The target is a helix-turn-helix domain protein from Hyphomicrobiales: MSTRTLQRKLADVDLAYSDLLDTVRFERSSSLLRDTDTKIIDVSFASGYSDPAHFSRAFRRISGVSPRQFREQSRLRKK

The starting binder is a nanobody, numbered sequentially along its chain: QVKLQQSGGGLVQPGGSLRLSCAASESIPSLYIMGWYRQAPGNQRELVATINFLGITNYADSVKGRFTISRDNAKNTVYLQMNNLEPGDTAVYYCNLRIPRWFGADYDYWGQGTQVTVSS

In silico complex, binder last:
Amino acid sequence: MSTRTLQRKLADVDLAYSDLLDTVRFERSSSLLRDTDTKIIDVSFASGYSDPAHFSRAFRRISGVSPRQFREQSRLRKK
Amino acid sequence: QVKLQQSGGGLVQPGGSLRLSCAASESIPSLYIMGWYRQAPGNQRELVATINFLGITNYADSVKGRFTISRDNAKNTVYLQMNNLEPGDTAVYYCNLRIPRWFGADYDYWGQGTQVTVSS
């Protein structure tokens, strides 16, 4: 196995791991918003943020909507 | 590394239609935003339309009602249907894949660009 091939394989593993972590973080926060009445501040702590404002900005950057909007929209579709 | 292959584009008369396609090479991360930006000579690259992994779309005001973005997740492909084209739509259109991160900077990947020319 060439050095170039090994380096490529290691980079692929690192990207896949990072994608998995980010996906799990999104799925946990989104399920708390959709399936529970957990307050936004507590969802932020469960998602690894010490600041609910930072969590809300990150959630919007990732999903395109605020945590509050996500909760409201997911609940309206259930009704 | 993800590679973006664009297709579509070309020359069309005002009022005409074109459909752009952008296919990701093999696999893309689960959390993504895909879409198009465009750049006319002498201007900055500007947003045209995006769609994310939840199906949420965003459009520039100048194209609302005329352009529609859609996706085919099975093919890792997004489409931009451009109707009622105007000379002001003339530009190079670039496909973009943005991978948002919880921590750190987002990753951006760009397609090669395709020319859209609207002239009488």

Every structure and binding outcome here comes from computation, and nothing was measured.

## Design 1: S30Y

Ser30, in the binder's CDR1, made a backbone hydrogen bond to the target's Asp19. With tyrosine in its place, computed binding went up. The hydrogen bond disappeared, but Tyr30 lay against target Thr23, and binder Leu31 now reached target Ile62. The extra buried surface probably outweighed the lost bond. This became the working design, the base for further replacements.

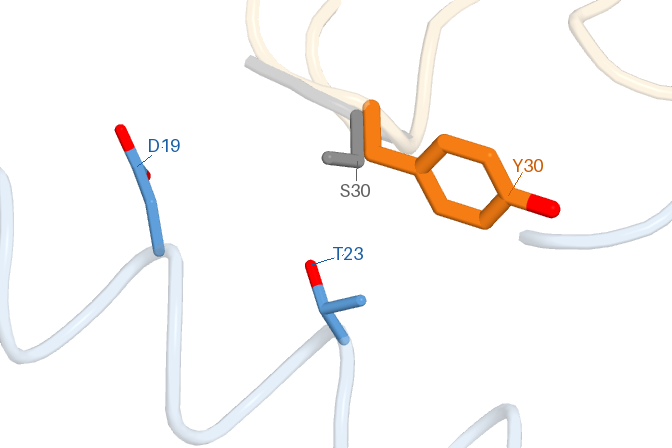
S30Y near target Asp19 and Thr23, with the old side chain gray, the new one orange and target residues blue. Here and below, any dashes link polar atoms that lie close in one sampled model; the discussion ignores those that don't recur across predictions.

## Design 2: W102M

Trp102 in CDR3 touched the target's Asp22, Arg25, Phe26, Tyr49, Phe55, Ala58, Phe59 and Ile62, and hydrogen-bonded with Asp22 and Tyr49. Replacing it with methionine sent computed binding sharply down. Met102 made backbone hydrogen bonds to those two residues but lost all three phenylalanines and Ala58. A flexible chain seems a poor substitute for a flat ring in this aromatic pocket, and Trp102 stayed.

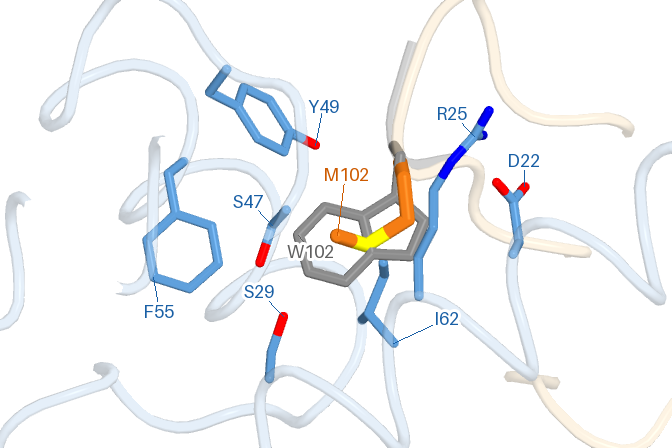
W102M among target Asp22, Arg25, Tyr49, Phe55 and Ile62.

## Design 3: Y30I and W102L

Isoleucine replaced the binder's Tyr30, which rested on target Thr23, and leucine replaced the pocket-filling Trp102. The pair was computed to be highly unfavorable and was dropped. The binder could not be placed reliably, and this design alone could not separate the two effects.

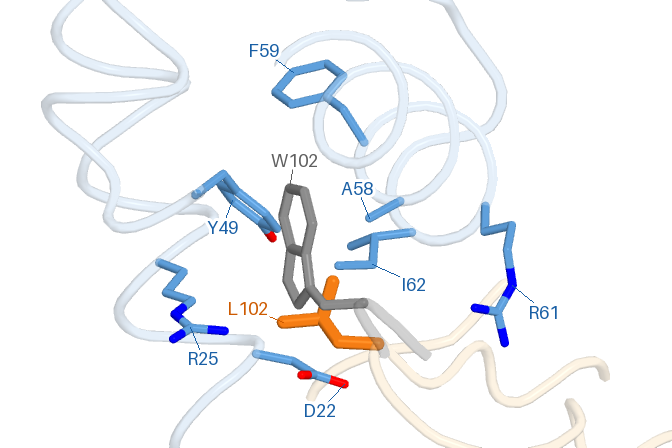
W102L with target Asp22, Arg25, Tyr49, Phe59 and Ile62.

## Design 4: W102L

Here leucine alone replaced binder Trp102, in the pocket lined by target Phe26, Tyr49 and Ile62. Computed binding again went down steeply, with no dependable model of the complex. W102L was thus enough to cause a large loss, suggesting that the pocket asks for more than a hydrophobic side chain. The working design was unchanged.

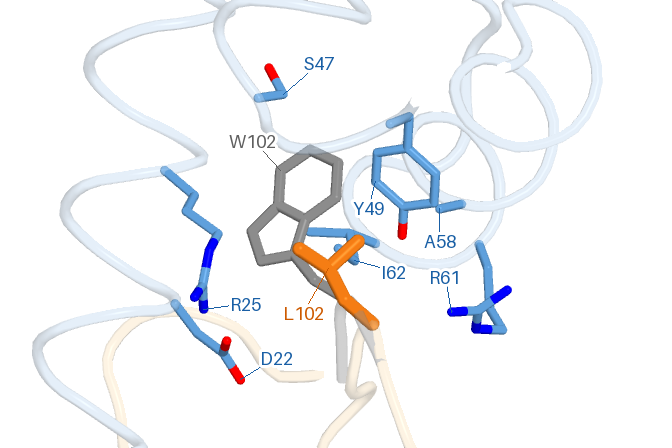
W102L laid onto the earlier design's pose, near target Asp22, Arg25, Tyr49 and Ile62.

## Design 5: Y107H

Tyr107 in CDR3, which only grazed the target's Leu15, became histidine. Computed binding held about level. His107 brushed Leu15 just as lightly, and binder Arg101 lost its hydrogen bond to target Ser18 at no evident cost. With nothing gained, the tyrosine was retained.

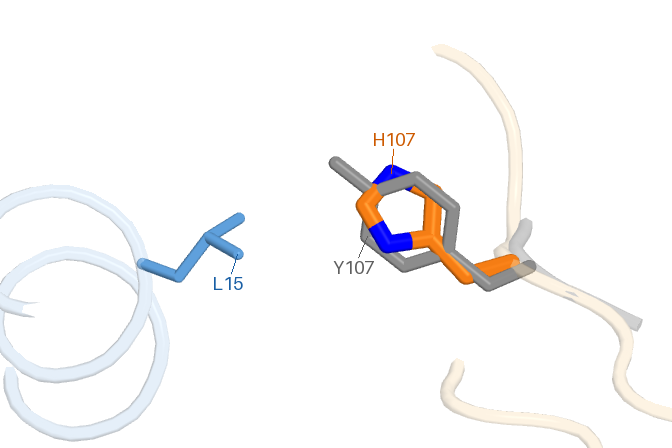
Y107H beside target Leu15.

## Design 6: F53H

Phe53 in CDR2 sat against the target's Phe26, Ile62 and Ser63. Histidine here was computed to be strongly unfavorable and was not kept. No trustworthy binding pose emerged, but a smaller, more polar ring would plausibly suit this largely hydrophobic patch less well.

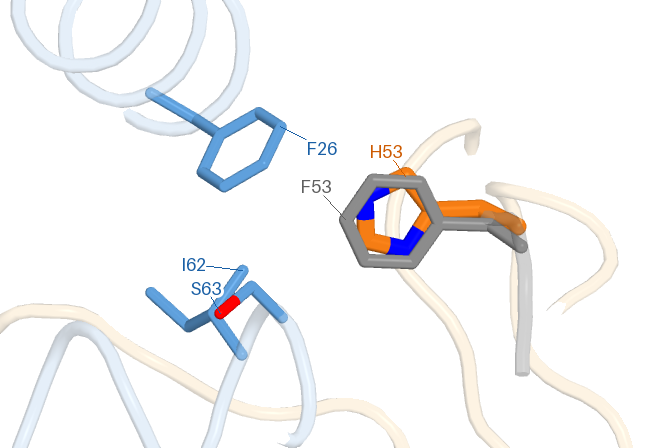
F53H with target Phe26, Ile62 and Ser63.

## Design 7: P29T and D106A

In CDR1, Pro29 touched target Asp19, and in CDR3, Asp106 formed a salt bridge with target Arg61. Changing them to threonine and alanine left computed binding essentially where it was. Thr29 still met Asp19. The salt bridge vanished, while binder Trp102 gained a backbone hydrogen bond to Arg61. The bridge appeared dispensable, although offsetting effects were possible. Neither replacement was carried forward.

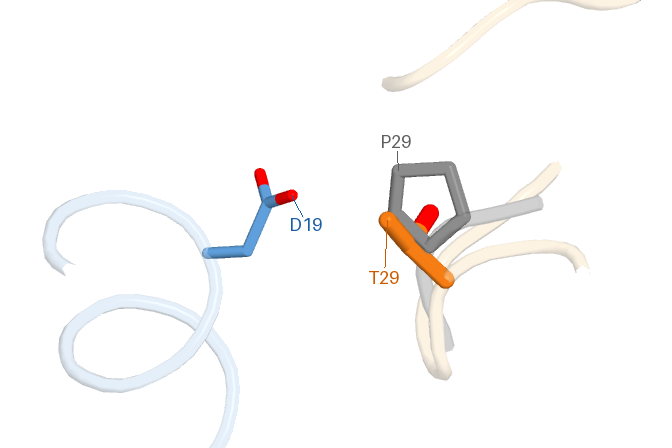
P29T next to target Asp19.

## Design 8: F103M

The binder's Phe103, in CDR3, lay against target Arg25 and Tyr49. When it became methionine, computed binding went down. Met103 held on to Tyr49 but lost Arg25, perhaps because a broad ring covers an arginine side chain better than a thin chain does. Phe103 remained.

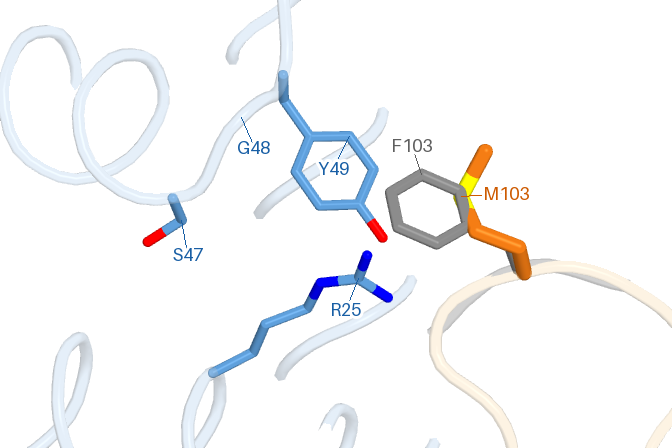
F103M near target Arg25, Ser47, Gly48 and Tyr49.

## Design 9: M34T

Threonine replaced Met34, a CDR1 residue with no consistent target contact. The change was computed to be neutral. Thr34 also stayed clear of the target, which likely explains the indifference, and it was not adopted.

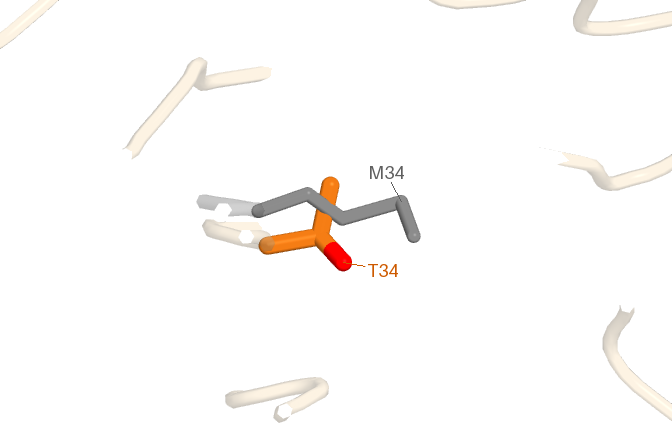
M34T, with no target residue close enough to be drawn.

## Design 10: I33S and N52D

Ile33 in CDR1, in faint contact with target Arg61, became serine. Asn52 in CDR2, hydrogen-bonded to the backbone of target Ser63, became aspartate. Computed binding went far down, and both were discarded. The binder's position was too uncertain to read contacts. Aspartate lacks asparagine's hydrogen-bond donor, which may have mattered, but I33S could equally have been responsible.

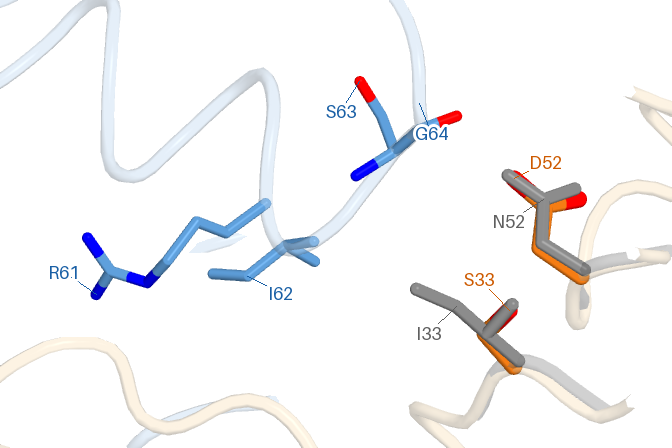
N52D and I33S with target Arg61, Ile62, Ser63 and Gly64.

## Design 11: F103G

Glycine removed the binder's Phe103 ring from target Arg25 and Tyr49. This was computed to be unfavorable. Gly103 made no lasting contact, and a new backbone hydrogen bond from binder Trp102 to target Arg61 did not make up the difference. As with methionine, lost ring packing was the likely cause, and the phenylalanine stayed.

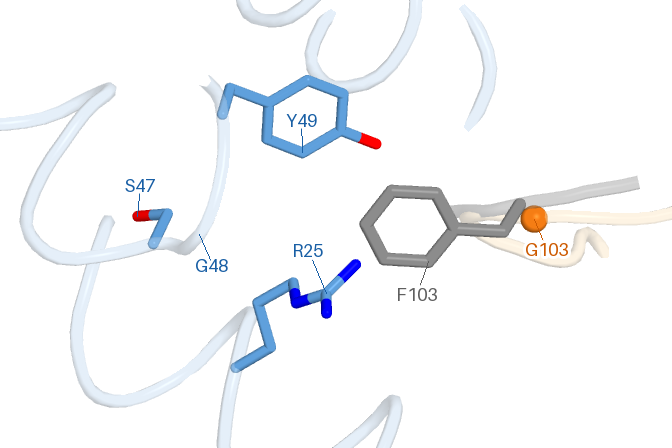
F103G near target Arg25, Ser47, Gly48 and Tyr49.

## Design 12: P29E

The binder's Pro29, which leaned on target Asp19, was replaced with glutamate. Down went computed binding, by a wide margin. Glu29 had no stable contact with the target. Since threonine had been tolerated in Design 7, repulsion from Asp19 and nearby Asp22 seems a better explanation than the loss of proline itself. Pro29 was kept.

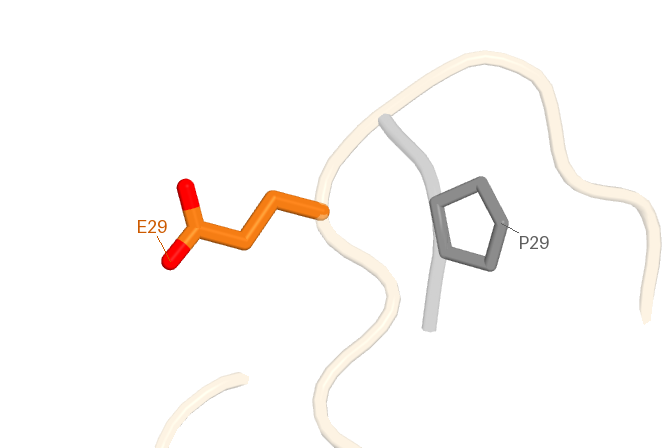
P29E, with the old binder laid onto the new pose and no target residue close enough to be drawn.

## Design 13: F53D

Aspartate took the place of binder Phe53 against target Phe26, Ile62 and Ser63. The replacement was computed to be very unfavorable and was set aside. As with histidine, the prediction settled on no convincing pose. Burying a charge against this greasy surface would be expected to cost a great deal.

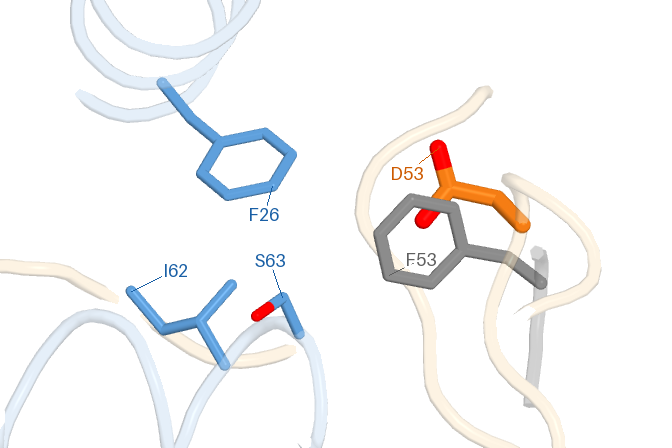
F53D with target Phe26, Ile62 and Ser63.

## Design 14: I56T

Ile56 in CDR2 contacted Val65, in a loop of the target. With threonine there, computed binding went down. Thr56 lost Val65 and only skimmed target Ser63, so the smaller, more polar side chain probably gave up a useful hydrophobic contact. The working design kept Ile56.

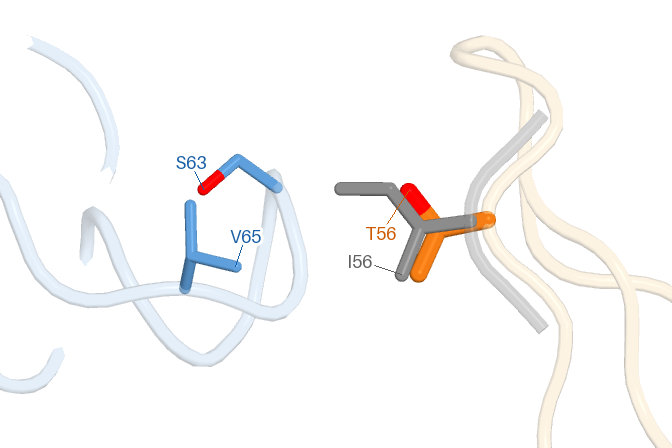
I56T beside target Ser63 and Val65.

## Design 15: Y30F and F103K

The binder's Tyr30, on target Thr23, became phenylalanine, and its Phe103, on target Arg25 and Tyr49, became lysine. Together they drove computed binding down heavily, and neither was kept. There was no reliable complex to inspect. Lysine would bring a positive charge next to Arg25, a plausible problem, but neither replacement was tested alone.

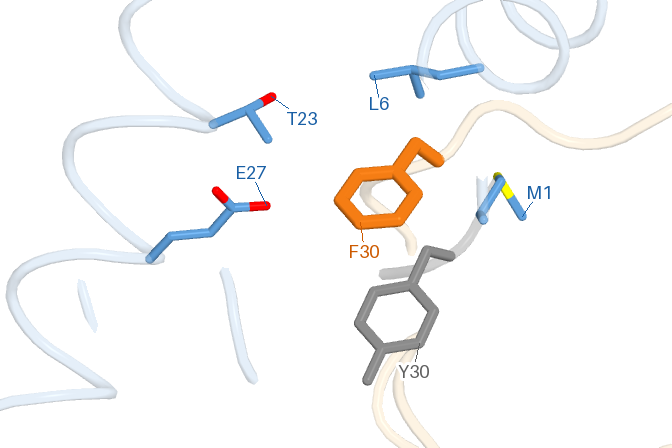
Y30F with target Met1, Leu6, Thr23 and Glu27.

## Design 16: N52Y and F53M

Two CDR2 neighbors changed: Asn52, hydrogen-bonded to the target's Ser63 backbone, became tyrosine, and Phe53, on target Phe26, Ile62 and Ser63, became methionine. The combination was computed to be deeply unfavorable.

Tyr52 lay along target Ile62, Ser63 and Gly64 without the hydrogen bond, and Met53 retained only Phe26. Binder Leu54 traded target Ser63 for Phe70, while binder Trp102 lost target Ala58 and moved its side-chain hydrogen bond from the backbone of target Asp22 to that of Ser47. The disturbance apparently spread beyond CDR2, though it could not be pinned on either replacement. Both were dropped.

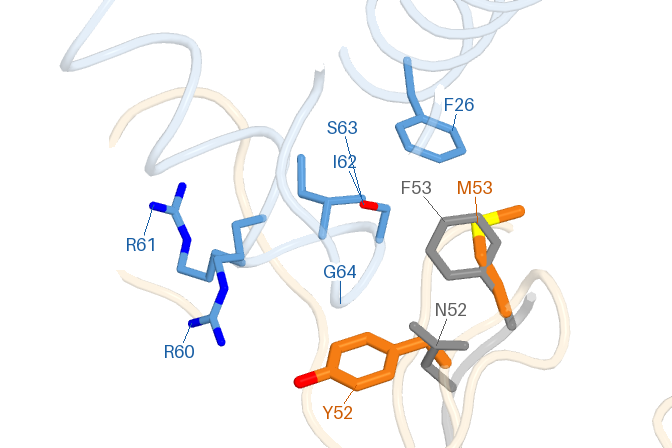
N52Y and F53M near target Phe26, Ile62, Ser63 and Gly64.

## Design 17: R101K and W102F

Arg101 in CDR3 had a hydrogen bond to target Ser18, a salt bridge with Asp22 and a backbone hydrogen bond to Arg61. It became lysine, while the adjacent Trp102, in the aromatic pocket, became phenylalanine. Computed binding went up, and this became the working design.

Lys101 preserved those interactions and added a salt bridge with target Asp19 and a hydrogen bond to the Ser18 backbone. Binder Tyr107 also gained a hydrogen bond to Asp19. Phe102 no longer reached target Phe55, Ala58 or Phe59, but it touched Asp22, Arg25, Tyr49, Ile62 and, unlike methionine, Phe26. A smaller ring may have sufficed while the polar network grew, though the credit belongs to the pair.

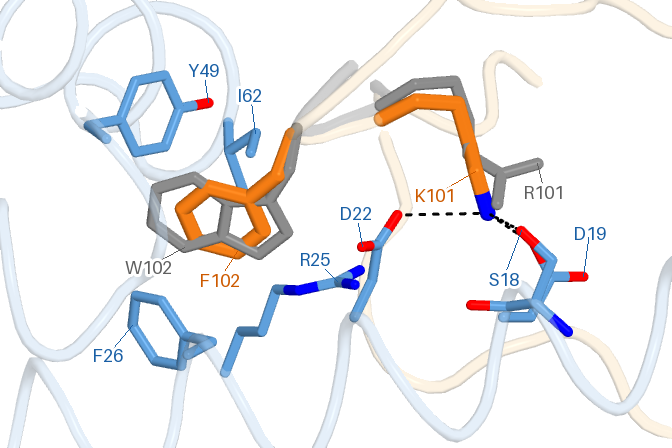
R101K and W102F among target Ser18, Asp19, Asp22, Arg25, Phe26, Tyr49 and Ile62.

## Design 18: F53I

In the new working design, binder Phe53 still covered target Phe26, Ile62 and Ser63. Isoleucine in its place was computed to be unfavorable. Ile53 reached only Phe26, although binder Leu54 picked up target Phe70. The loss was milder than with histidine or aspartate, suggesting that hydrophobic character helps but the ring is needed to span the patch. Phe53 stayed.

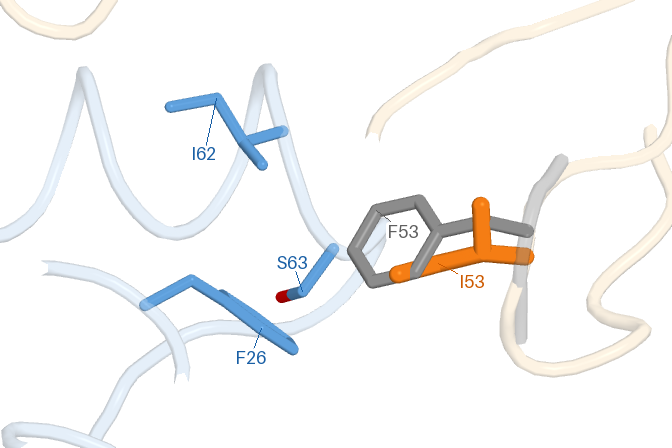
F53I with target Phe26, Ile62 and Ser63.

## Design 19: L31F and F102I

Phenylalanine replaced Leu31 in CDR1, which touched target Asp22, Thr23, Phe26 and Ile62, and isoleucine replaced binder Phe102 in the pocket. Computed binding went down drastically, leaving no credible pose, and neither change was kept. Losing the ring at 102 fitted the earlier pattern, but crowding by Phe31 may also have contributed.

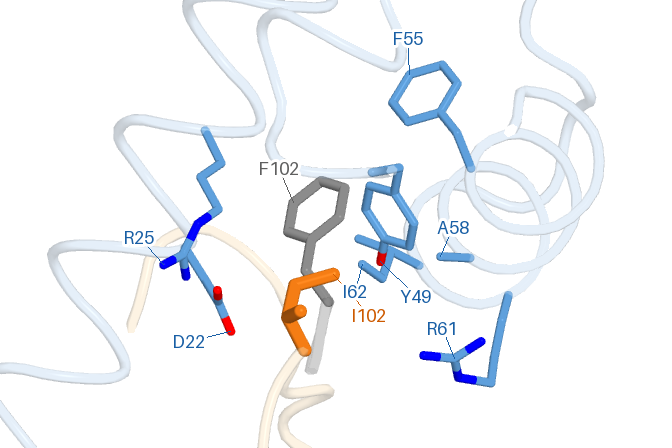
F102I laid onto the earlier design's pose, near target Asp22, Arg25, Tyr49 and Ile62.

## What the predictions favor

The best overall was Design 17, carrying S30Y, R101K and W102F: QVKLQQSGGGLVQPGGSLRLSCAASESIPYLYIMGWYRQAPGNQRELVATINFLGITNYADSVKGRFTISRDNAKNTVYLQMNNLEPGDTAVYYCNLRIPKFFGADYDYWGQGTQVTVSS

Its computed binding was far above that of the starting nanobody, although the modelled interface was only moderately confident.

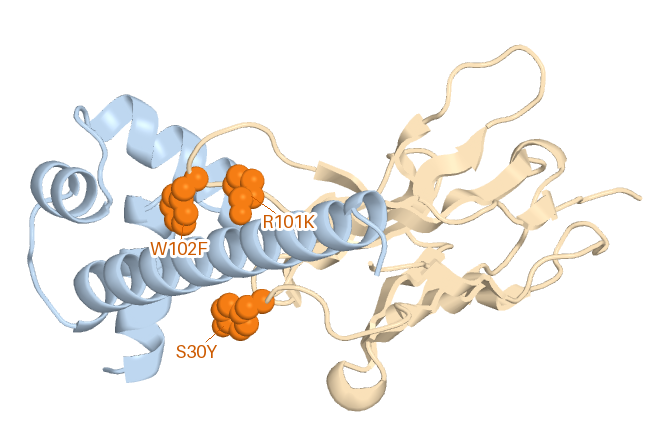
The whole final complex, with the target pale blue, the binder pale orange and side chains that differ from the start as orange spheres.

The predictions favor aromatic rings at three binder positions: 102 in the pocket formed by target Arg25, Phe26, Tyr49 and Ile62; phenylalanine at 53 across target Phe26, Ile62 and Ser63; and phenylalanine at 103 against target Arg25 and Tyr49. Around this core, they favor tyrosine at 30 on target Thr23 and a positive side chain at 101 facing target Ser18, Asp19 and Asp22, with lysine tested only alongside Phe102.

The binder's Leu31 and Asn52 are sensible to keep, though both were changed only in pairs. Isoleucine was preferred to threonine at 56, even though it made no steady contact in the final model. Positions 34, 106 and 107 appeared more forgiving. The changes to avoid are non-aromatic side chains at 102 or 103, polar or smaller ones at 53, and a negative charge at 29, beside the target's aspartates.